# Designing a nanobody against RsfS

This site on the bacterial ribosomal silencing factor RsfS poses a mixed chemical problem. Aromatic side chains, which gain from being buried, lie beside acidic ones, which are costly to strip of water. A binder has to accommodate both.

Target sequence: MDSKEFKQFVIDKMEDLKARDIVDIDVSEKSTVTDNMLICSGNSKRHVVSIAQNVVYETKQAGHAPLSVEGQQEGEWVLVDLGEIVVHVMQDDTRDFYQLEKLWS

Starting nanobody: EVQLVESGGGVVQPGGSLRLSCAASGSSISGAAMAWYRQAPGKQRELVALITHLRLTVSADSVKGRFTISRVNAKDTVYLQMNSLRPEDTALYYCYMKTRPGGEIYEYWGQGTLVTVSS

The two are predicted to dock like this:
């Protein structure tokens, strides 16, 4: 699966669990490892964790097991590191407060 | 008045280590987002690492595996452990605090501590 196909696969798995407001940020000029940062919102702690767990499960089944997963216990912000893609699943309030898109701009 | 005071900067050889500290006064850090930024001469300020009030951390790719941000809320202090330092890590390092105690956002910056990595 090439990088473009893999990115769409990950987006599809986020959408399968009804992740909201998915944003794709190209960070390839700022990173030699990661090409894209995917950010989305969940409605609750449980929803955030479910979206993240689906991404973890489906990427593992596709032979692209995540390098790490952080934040699952708290469920406010779960980070799934897939290497070339990093996925951030966040509740709305947390996403608004941190403005993750601006942190690296 | 909230103040952030950085310390621990200095001159170190490539491959060396330093630990930066940021002491906050005038406010507790326990509900705040804390971060380290750096600015090298002639470059834009960039995020190095951020730690949430729940201790989730995010780091720039250029420092992943080498730098670790941490916090001790009881001391109102944030740390940056820097290992395997490289000349390109040479910069002025700033502590940053973001908080919203009543829903309104407040941001605070320290004055910075200089890190020089040279042989």
């Amino acid at each position: 699966m090439d990088s473009k196909e893999f990115k769409q696969f990950v987006i599809d798995k986020m959408e399968d669990l009804k992740a909201r407001d998915i944003v794709d940020i190209d960070v390839s000029e700022k990173s030699t490892v990661t090409d894209n940062m995917l950010i989305c919102s969940g409605n609750s702690k449980r929803h955030v964790v479910s979206i993240a767990q689906n991404v973890v499960y489906e990427t593992k089944q596709a032979g692209h097991a995540p390098l790490s997963v952080e934040g699952q216990q708290e469920g406010e912000w779960v980070l799934v590191d897939l290497g070339e893609i990093v996925v951030h699943v966040m509740q709305d309030d947390t996403r608004d407060f941190y403005q993750l898109e601006k942190l690296w701009s | 008045e909230v103040q952030l005071v950085e310390s621990g900067g200095g001159v170190v050889q490539p491959g060396g280590s330093l630990r930066l500290s940021c002491a906050a006064s005038g406010s507790s850090i326990s509900g705040a987002a804390m971060a380290w930024y750096r600015q090298a001469p002639g470059k834009q300020r960039e995020l190095v690492a951020l730690i949430t009030h729940l201790r989730l951390t995010v780091s720039a790719d250029s420092v992943k595996g080498r730098f670790t941000i941490s916090r001790v809320n009881a001391k109102d202090t944030v740390y940056l452990q820097m290992n395997s330092l490289r000349p390109e890590d040479t910069a002025l390092y700033y502590c940053y605090m973001k908080t919203r105690p009543g829903g309104e956002i407040y941001e605070y910056w320290g004055q910075g501590t200089l890190v020089t990595v040279s042989s």

Numbering runs sequentially along each chain, without an antibody scheme. All structures and outcomes here are computed from models of the interface, not measured.

The target presents Phe97, Tyr98, Leu103 and Trp104 on helices, Glu70, Trp77 and Leu79 on strands, and Glu74 and Glu76 in a loop. Each candidate makes substitutions in the running best, initially the starting nanobody, and is compared with it.

## Leu56Ile

How does Leu56Ile rate as a change to binding?

Result: Harmful, by prediction. In CDR2, binder Leu56 rests against target Glu70 and Trp77. Isoleucine is equally greasy but differently shaped, which may spoil the fit. The candidate has no reliable pose to confirm this.

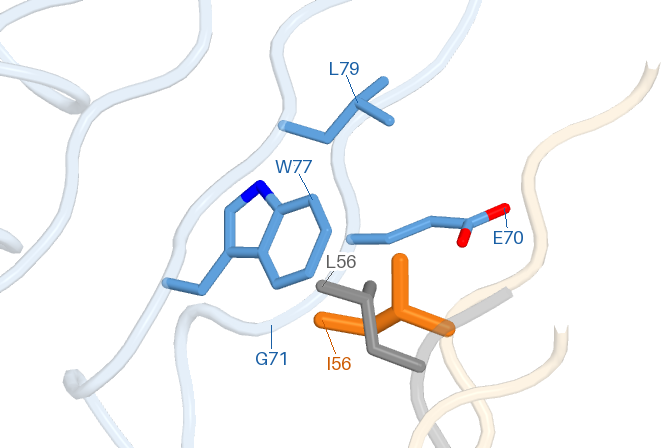
Leu56Ile near target Glu70, Trp77 and Leu79, with the old side chain gray, the new one orange and target residues blue. Only one of the repeated predictions is pictured each time, with dashes for its possible hydrogen bonds; the text counts only contacts that most of the models share.

## Lys98Phe

Which way does Lys98Phe shift affinity?

Result: Predicted affinity drops sharply. Binder Lys98, in CDR3, lies against target Phe97 and hydrogen-bonds to its backbone. A phenyl ring cannot donate that bond, a plausible cause, though the model cannot place this candidate with confidence.

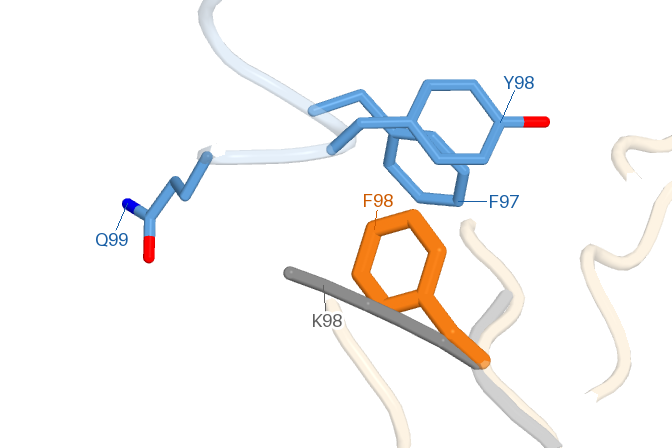
Lys98Phe laid onto the earlier design's pose, near target Phe97 and Tyr98.

## Lys98Ile

What does Lys98Ile mean for target engagement?

Result: Much weaker engagement is expected. Isoleucine is smaller than phenylalanine but also lacks lysine's amine, and again no dependable pose emerges. Together, the two candidates suggest that hydrophobic contact with target Phe97 is not enough here.

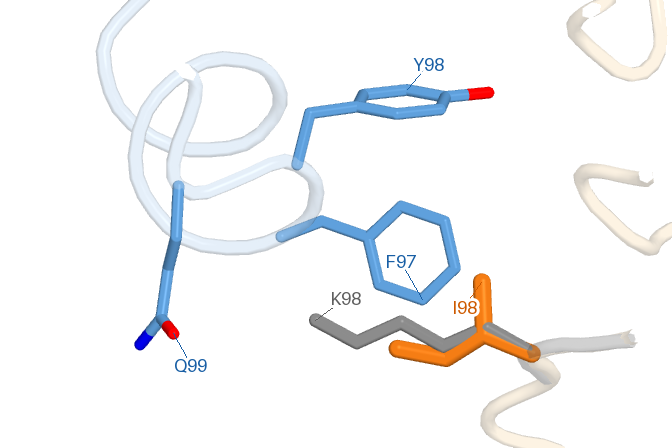
Lys98Ile laid onto the earlier design's pose, beside target Phe97 and Tyr98.

## Leu56Glu

Does Leu56Glu disrupt association with the target?

Result: Yes, severely, in the prediction. A carboxylate replaces the hydrocarbon that meets target Trp77 and Glu70. Burial of the charge and repulsion from Glu70 could both hurt, although the new pose is uncertain.

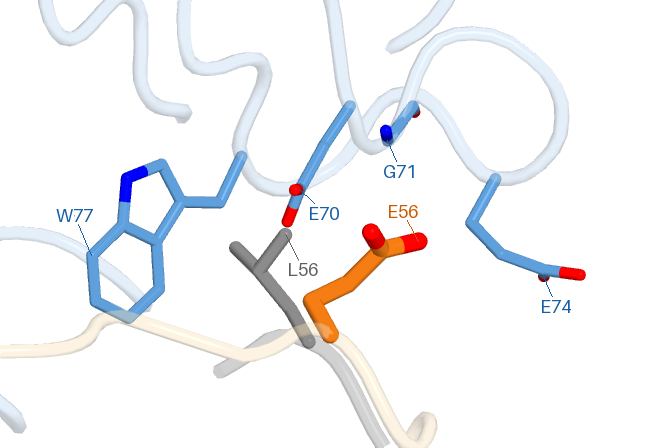
Leu56Glu with target Glu70, Glu74 and Trp77.

## Leu50Gly + Thr57Ile + Thr99Ser

Would dropping Leu50Gly + Thr57Ile + Thr99Ser mean missing a better binder?

Result: No, predicted binding declines steeply. In CDR2, binder Leu50 covers target Tyr98 and Leu103, while Thr57 grazes Glu70 and Leu79. In CDR3, Thr99 only brushes target Phe97. Glycine could leave a hydrophobic cavity, but three simultaneous substitutions and an unreliable pose prevent assigning blame.

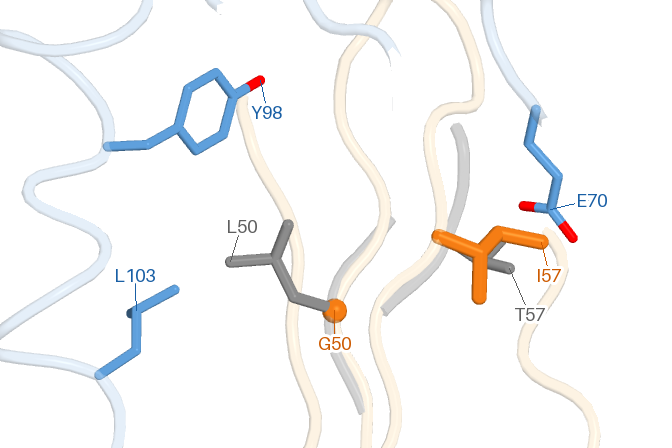
Leu50Gly and Thr57Ile laid onto the earlier design's pose, with target Glu70, Tyr98 and Leu103.

## Arg100Ile

Is Arg100Ile an upgrade over the running best?

Result: No, it is a predicted downgrade. Binder Arg100, in CDR3, leans on target Phe97. Isoleucine lacks both its reach and its positive charge, and either may matter. The candidate's placement is too uncertain to tell.

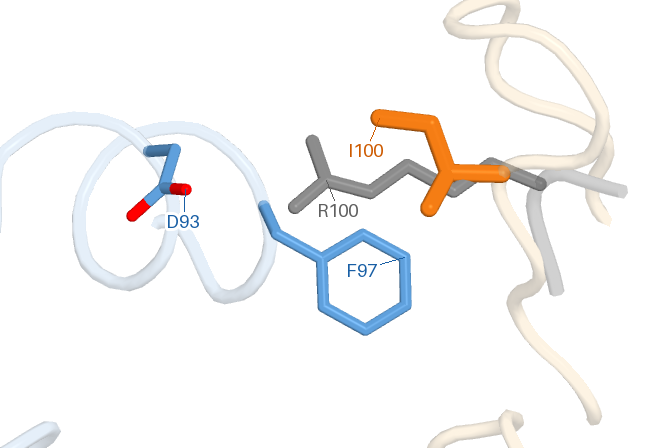
Arg100Ile near target Asp93 and Phe97.

## Thr99Ile

How should Thr99Ile be rated for binding?

Result: Most likely neutral, according to the model. Both side chains make only glancing contact with target Phe97, so the added hydrophobicity seems to have little to work on. The starting nanobody remains the running best.

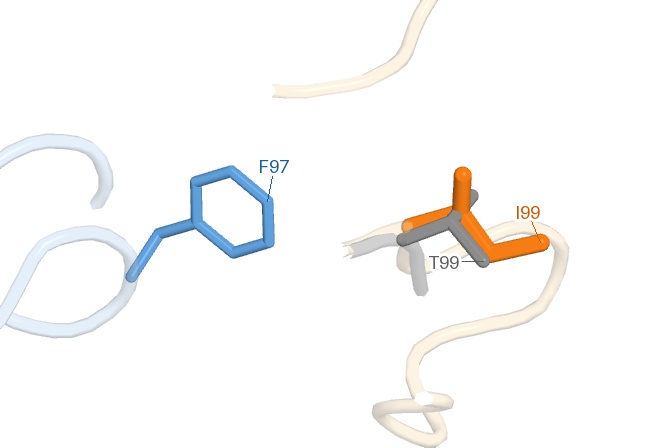
Thr99Ile beside target Phe97.

## Leu54Lys

In which direction does Leu54Lys move affinity?

Result: Upward, by prediction, and it becomes the running best. Binder Leu54, in CDR2, sits against target Glu74 and Glu76, whereas lysine packs against Glu74 alone. A positive charge plausibly suits this acidic loop, even without a salt bridge. Elsewhere, binder Ala60 gains contact with target Trp104, and binder His53 loses its hydrogen bond to target Tyr98.

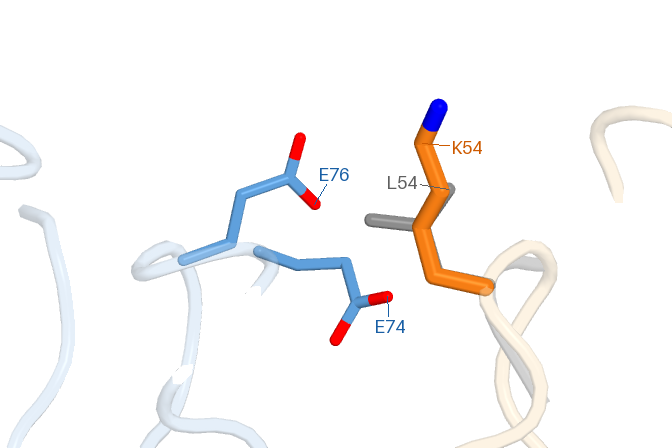
Leu54Lys with target Glu74 and Glu76.

## Leu56Ile on the Lys54 background

What follows for engagement when Leu56Ile joins Lys54?

Result: Far weaker engagement is predicted. Leucine still meets target Glu70 and Trp77 in the running best, and isoleucine again yields no trustworthy pose. Lys54 does not appear to make this swap tolerable.

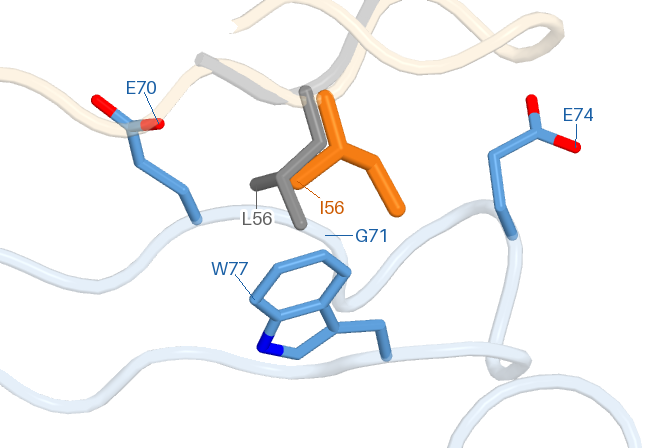
Leu56Ile near target Glu70, Glu74 and Trp77.

## Ala33Val + Leu56Ile + Thr99Ser

Does Ala33Val + Leu56Ile + Thr99Ser disrupt association?

Result: Yes, computed association suffers greatly. Binder Ala33, in CDR1, nestles against target Phe97 and Tyr98, where valine might be crowded, while Thr99 is peripheral. No firm pose emerges, and Leu56Ile alone already causes a large predicted loss, so the other two cannot be judged.

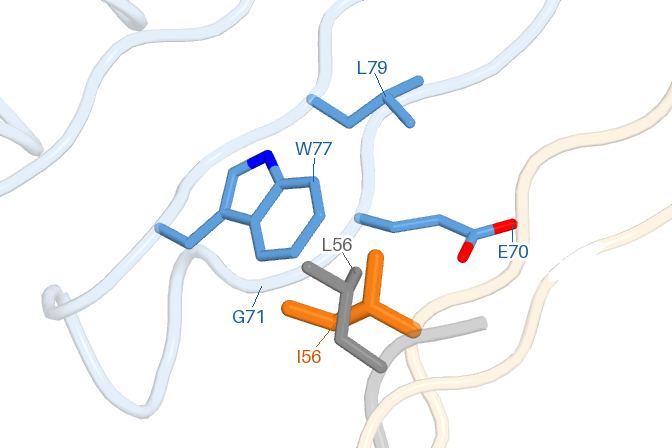
The Leu56Ile part of this candidate, with target Glu70, Trp77 and Leu79.

## His53Asp

Would leaving out His53Asp mean passing over a better binder?

Result: Yes, it is predicted to bind better and is carried forward. Binder His53, in CDR2, only skims target Glu76 and Tyr98. Aspartate puts a negative charge near Glu76, normally a penalty, and binder Ala60 loses its contact with target Trp104. However, binder Lys54 now forms a salt bridge with Glu76, so the benefit may come indirectly through this neighbour.

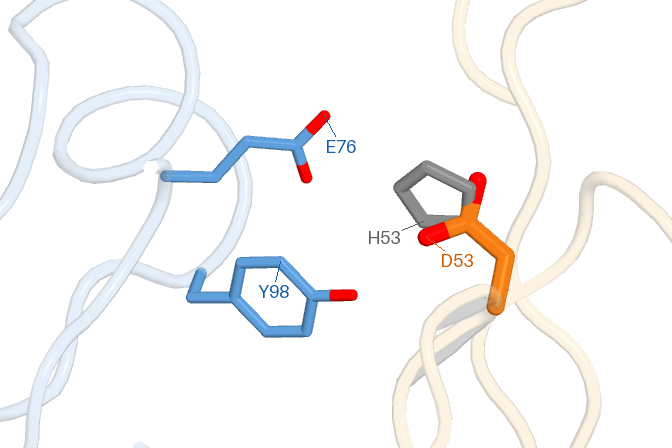
His53Asp near target Glu76 and Tyr98.

## Thr52Ser

Does Thr52Ser improve on the running best?

Result: Yes, it is a computed upgrade and is kept. Serine retains this CDR2 position's contacts with target Trp77 and Tyr98. Around it, binder Leu50 reaches Trp77, Leu56 reaches target Leu79, and the backbone of binder Asp53 hydrogen-bonds to Tyr98. Removing one methyl group may let the whole loop settle closer.

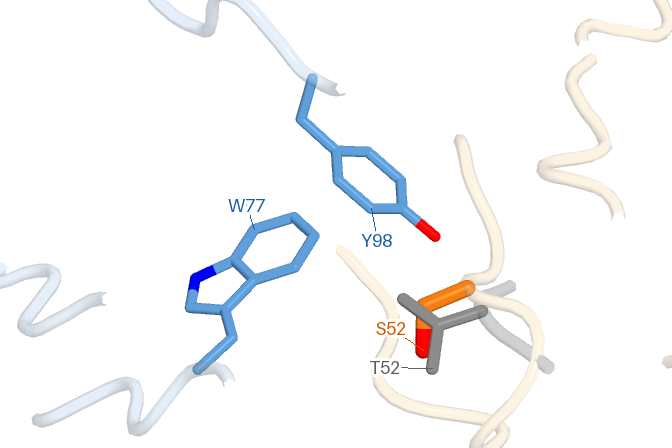
Thr52Ser with target Trp77 and Tyr98.

## Leu50Ile + Ser59Pro + Lys98Leu

How does Leu50Ile + Ser59Pro + Lys98Leu rate for binding?

Result: Very harmful, by prediction. Binder Ile50 keeps target Tyr98 but gives up Trp77 and Leu103. Binder Leu98 still touches target Phe97, without lysine's hydrogen bond. Position 59, in CDR2, stays marginal to target Trp104. The Asp53 backbone bond to Tyr98 and the Leu56 contact with Leu79 also vanish. The loss fits the earlier Lys98 results, but no single cause is isolated.

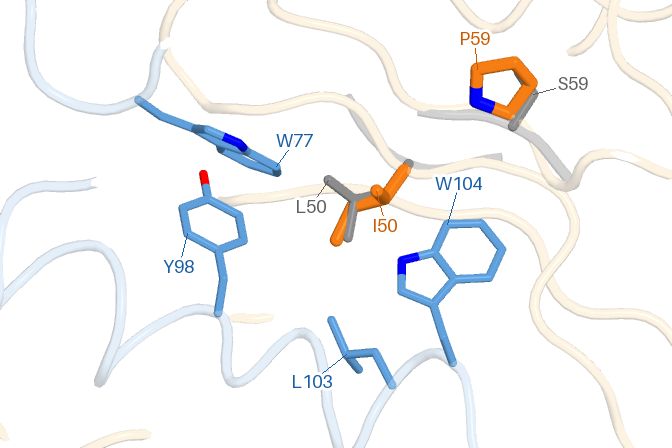
Leu50Ile and Ser59Pro with target Trp77, Tyr98, Leu103 and Trp104.

## Arg100Pro

Which way does Arg100Pro push affinity?

Result: Downward, in the model. In the running best, binder Arg100 both packs against target Phe97 and hydrogen-bonds to the backbone of target Asp93. Proline loses the bond and scarcely reaches the ring. Binder Pro101 picks up contact with Phe97, apparently too little to compensate. As with isoleucine, a shorter, uncharged residue seems a poor replacement.

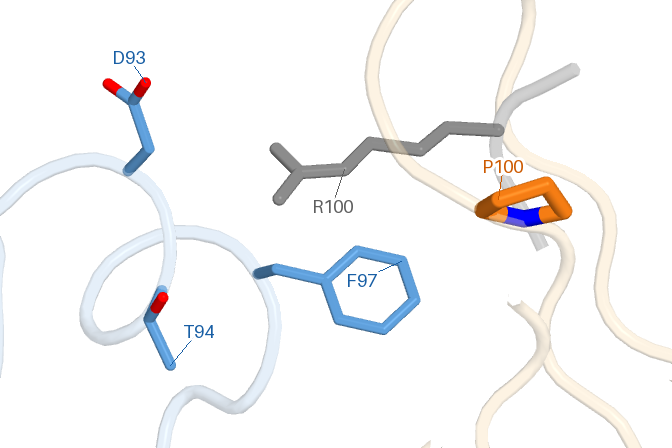
Arg100Pro near target Asp93, Thr94 and Phe97.

## Leu56Val + Ser59Ala + Thr99Asn

What is the consequence of Leu56Val + Ser59Ala + Thr99Asn for engagement?

Result: Stronger engagement is predicted, and all three are carried forward. Binder Val56 keeps leucine's contacts with target Trp77 and Leu79 but withdraws from Glu70. Ala59 and Asn99, like their predecessors, only graze target Trp104 and Phe97, respectively. Less bulk beside Glu70 may help, though no substitution can take sole credit. Valine branches next to the backbone just as isoleucine does, so branching alone is unlikely to explain the Leu56Ile results.

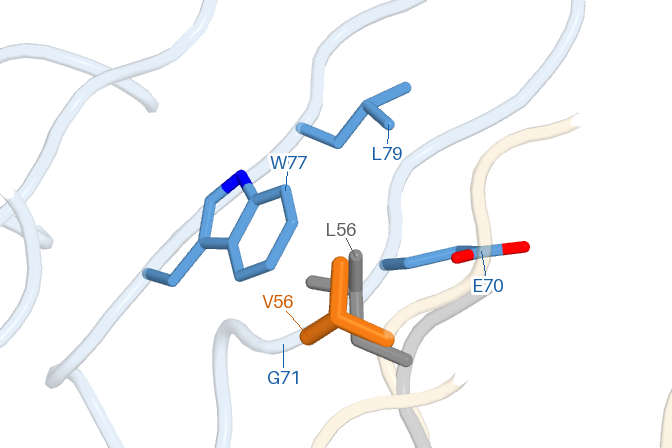
Leu56Val with target Glu70, Trp77 and Leu79.

## Val56Met

Does Val56Met disrupt the binder's association?

Result: Yes, predicted association weakens. Methionine touches target Glu70 as well as Trp77 and Leu79, but its neighbours lose ground. Binder Thr57 loses a backbone hydrogen bond to Glu70, Leu50 leaves Trp77, and Lys54 no longer packs against target Glu76. The longer side chain may prop CDR2 away from the surface.

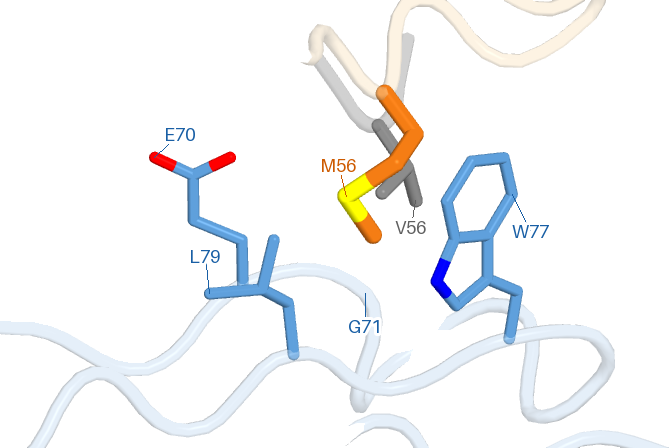
Val56Met near target Glu70, Trp77 and Leu79.

## Ala33Leu

Would setting Ala33Leu aside mean missing a better binder?

Result: No, modelled binding falls a long way. Alanine touches both target Phe97 and Tyr98, but leucine keeps only Tyr98. Binder Leu50 loses Tyr98, and the salt bridge from binder Lys54 to target Glu76 breaks. New contacts appear, binder Asp61 with target Val33 and binder Ile105 with Phe97, suggesting that the extra bulk shifts the whole nanobody.

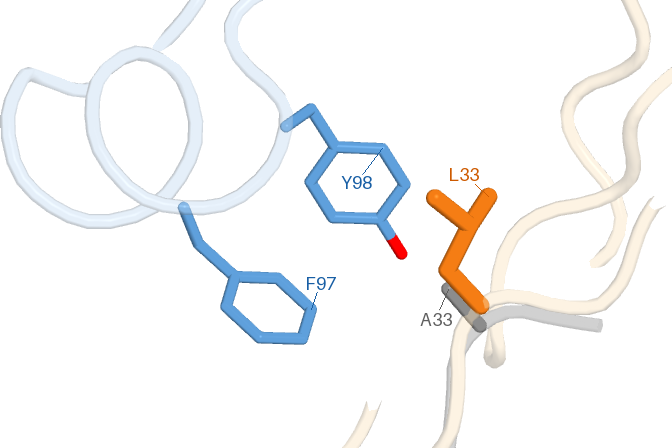
Ala33Leu with target Phe97 and Tyr98.

## The resulting design

The best design overall carries Thr52Ser + His53Asp + Leu54Lys + Leu56Val + Ser59Ala + Thr99Asn. It is predicted to bind far better than the starting nanobody, with a confidently modelled interface.

Final sequence: EVQLVESGGGVVQPGGSLRLSCAASGSSISGAAMAWYRQAPGKQRELVALISDKRVTVAADSVKGRFTISRVNAKDTVYLQMNSLRPEDTALYYCYMKNRPGGEIYEYWGQGTLVTVSS

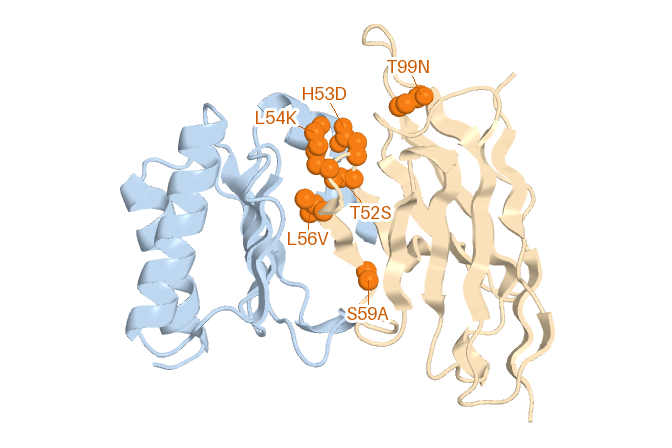
The whole final complex, with the target pale blue, the binder pale orange and side chains that differ from the start as orange spheres.

## What this target wants from a binder

The predictions favor close-fitting, modest side chains over the aromatic surface. Binder Ala33 meets target Phe97 and Tyr98, Ser52 meets Trp77 and Tyr98, and Leu50 spans Trp77, Tyr98 and Leu103. Binder Val56 covers Trp77 and Leu79, although its support comes from a combined candidate. Binder Leu47, Val58 and Ala60 surround target Trp104 but go untested.

Around that surface, the predictions favor long, positively charged side chains: binder Lys54 for target Glu74 and Glu76, and Lys98 and Arg100 for the Phe97 ring and the backbone of Phe97 and Asp93. Binder Asp53 is favored alongside Lys54, despite the nearby like charge. Further polar contacts, none tested alone, link binder Thr57 to target Glu70, Asp61 to Ser31, and Lys64 to Asp81. Binder positions 59 and 99 contribute little direct contact.

The predictions argue against added bulk at binder position 33, against isoleucine, methionine or glutamate at 56, and against trading Lys98 or Arg100 for nonpolar residues. They favor substitutions that preserve or extend their neighbours' contacts, even when the new side chain itself touches less.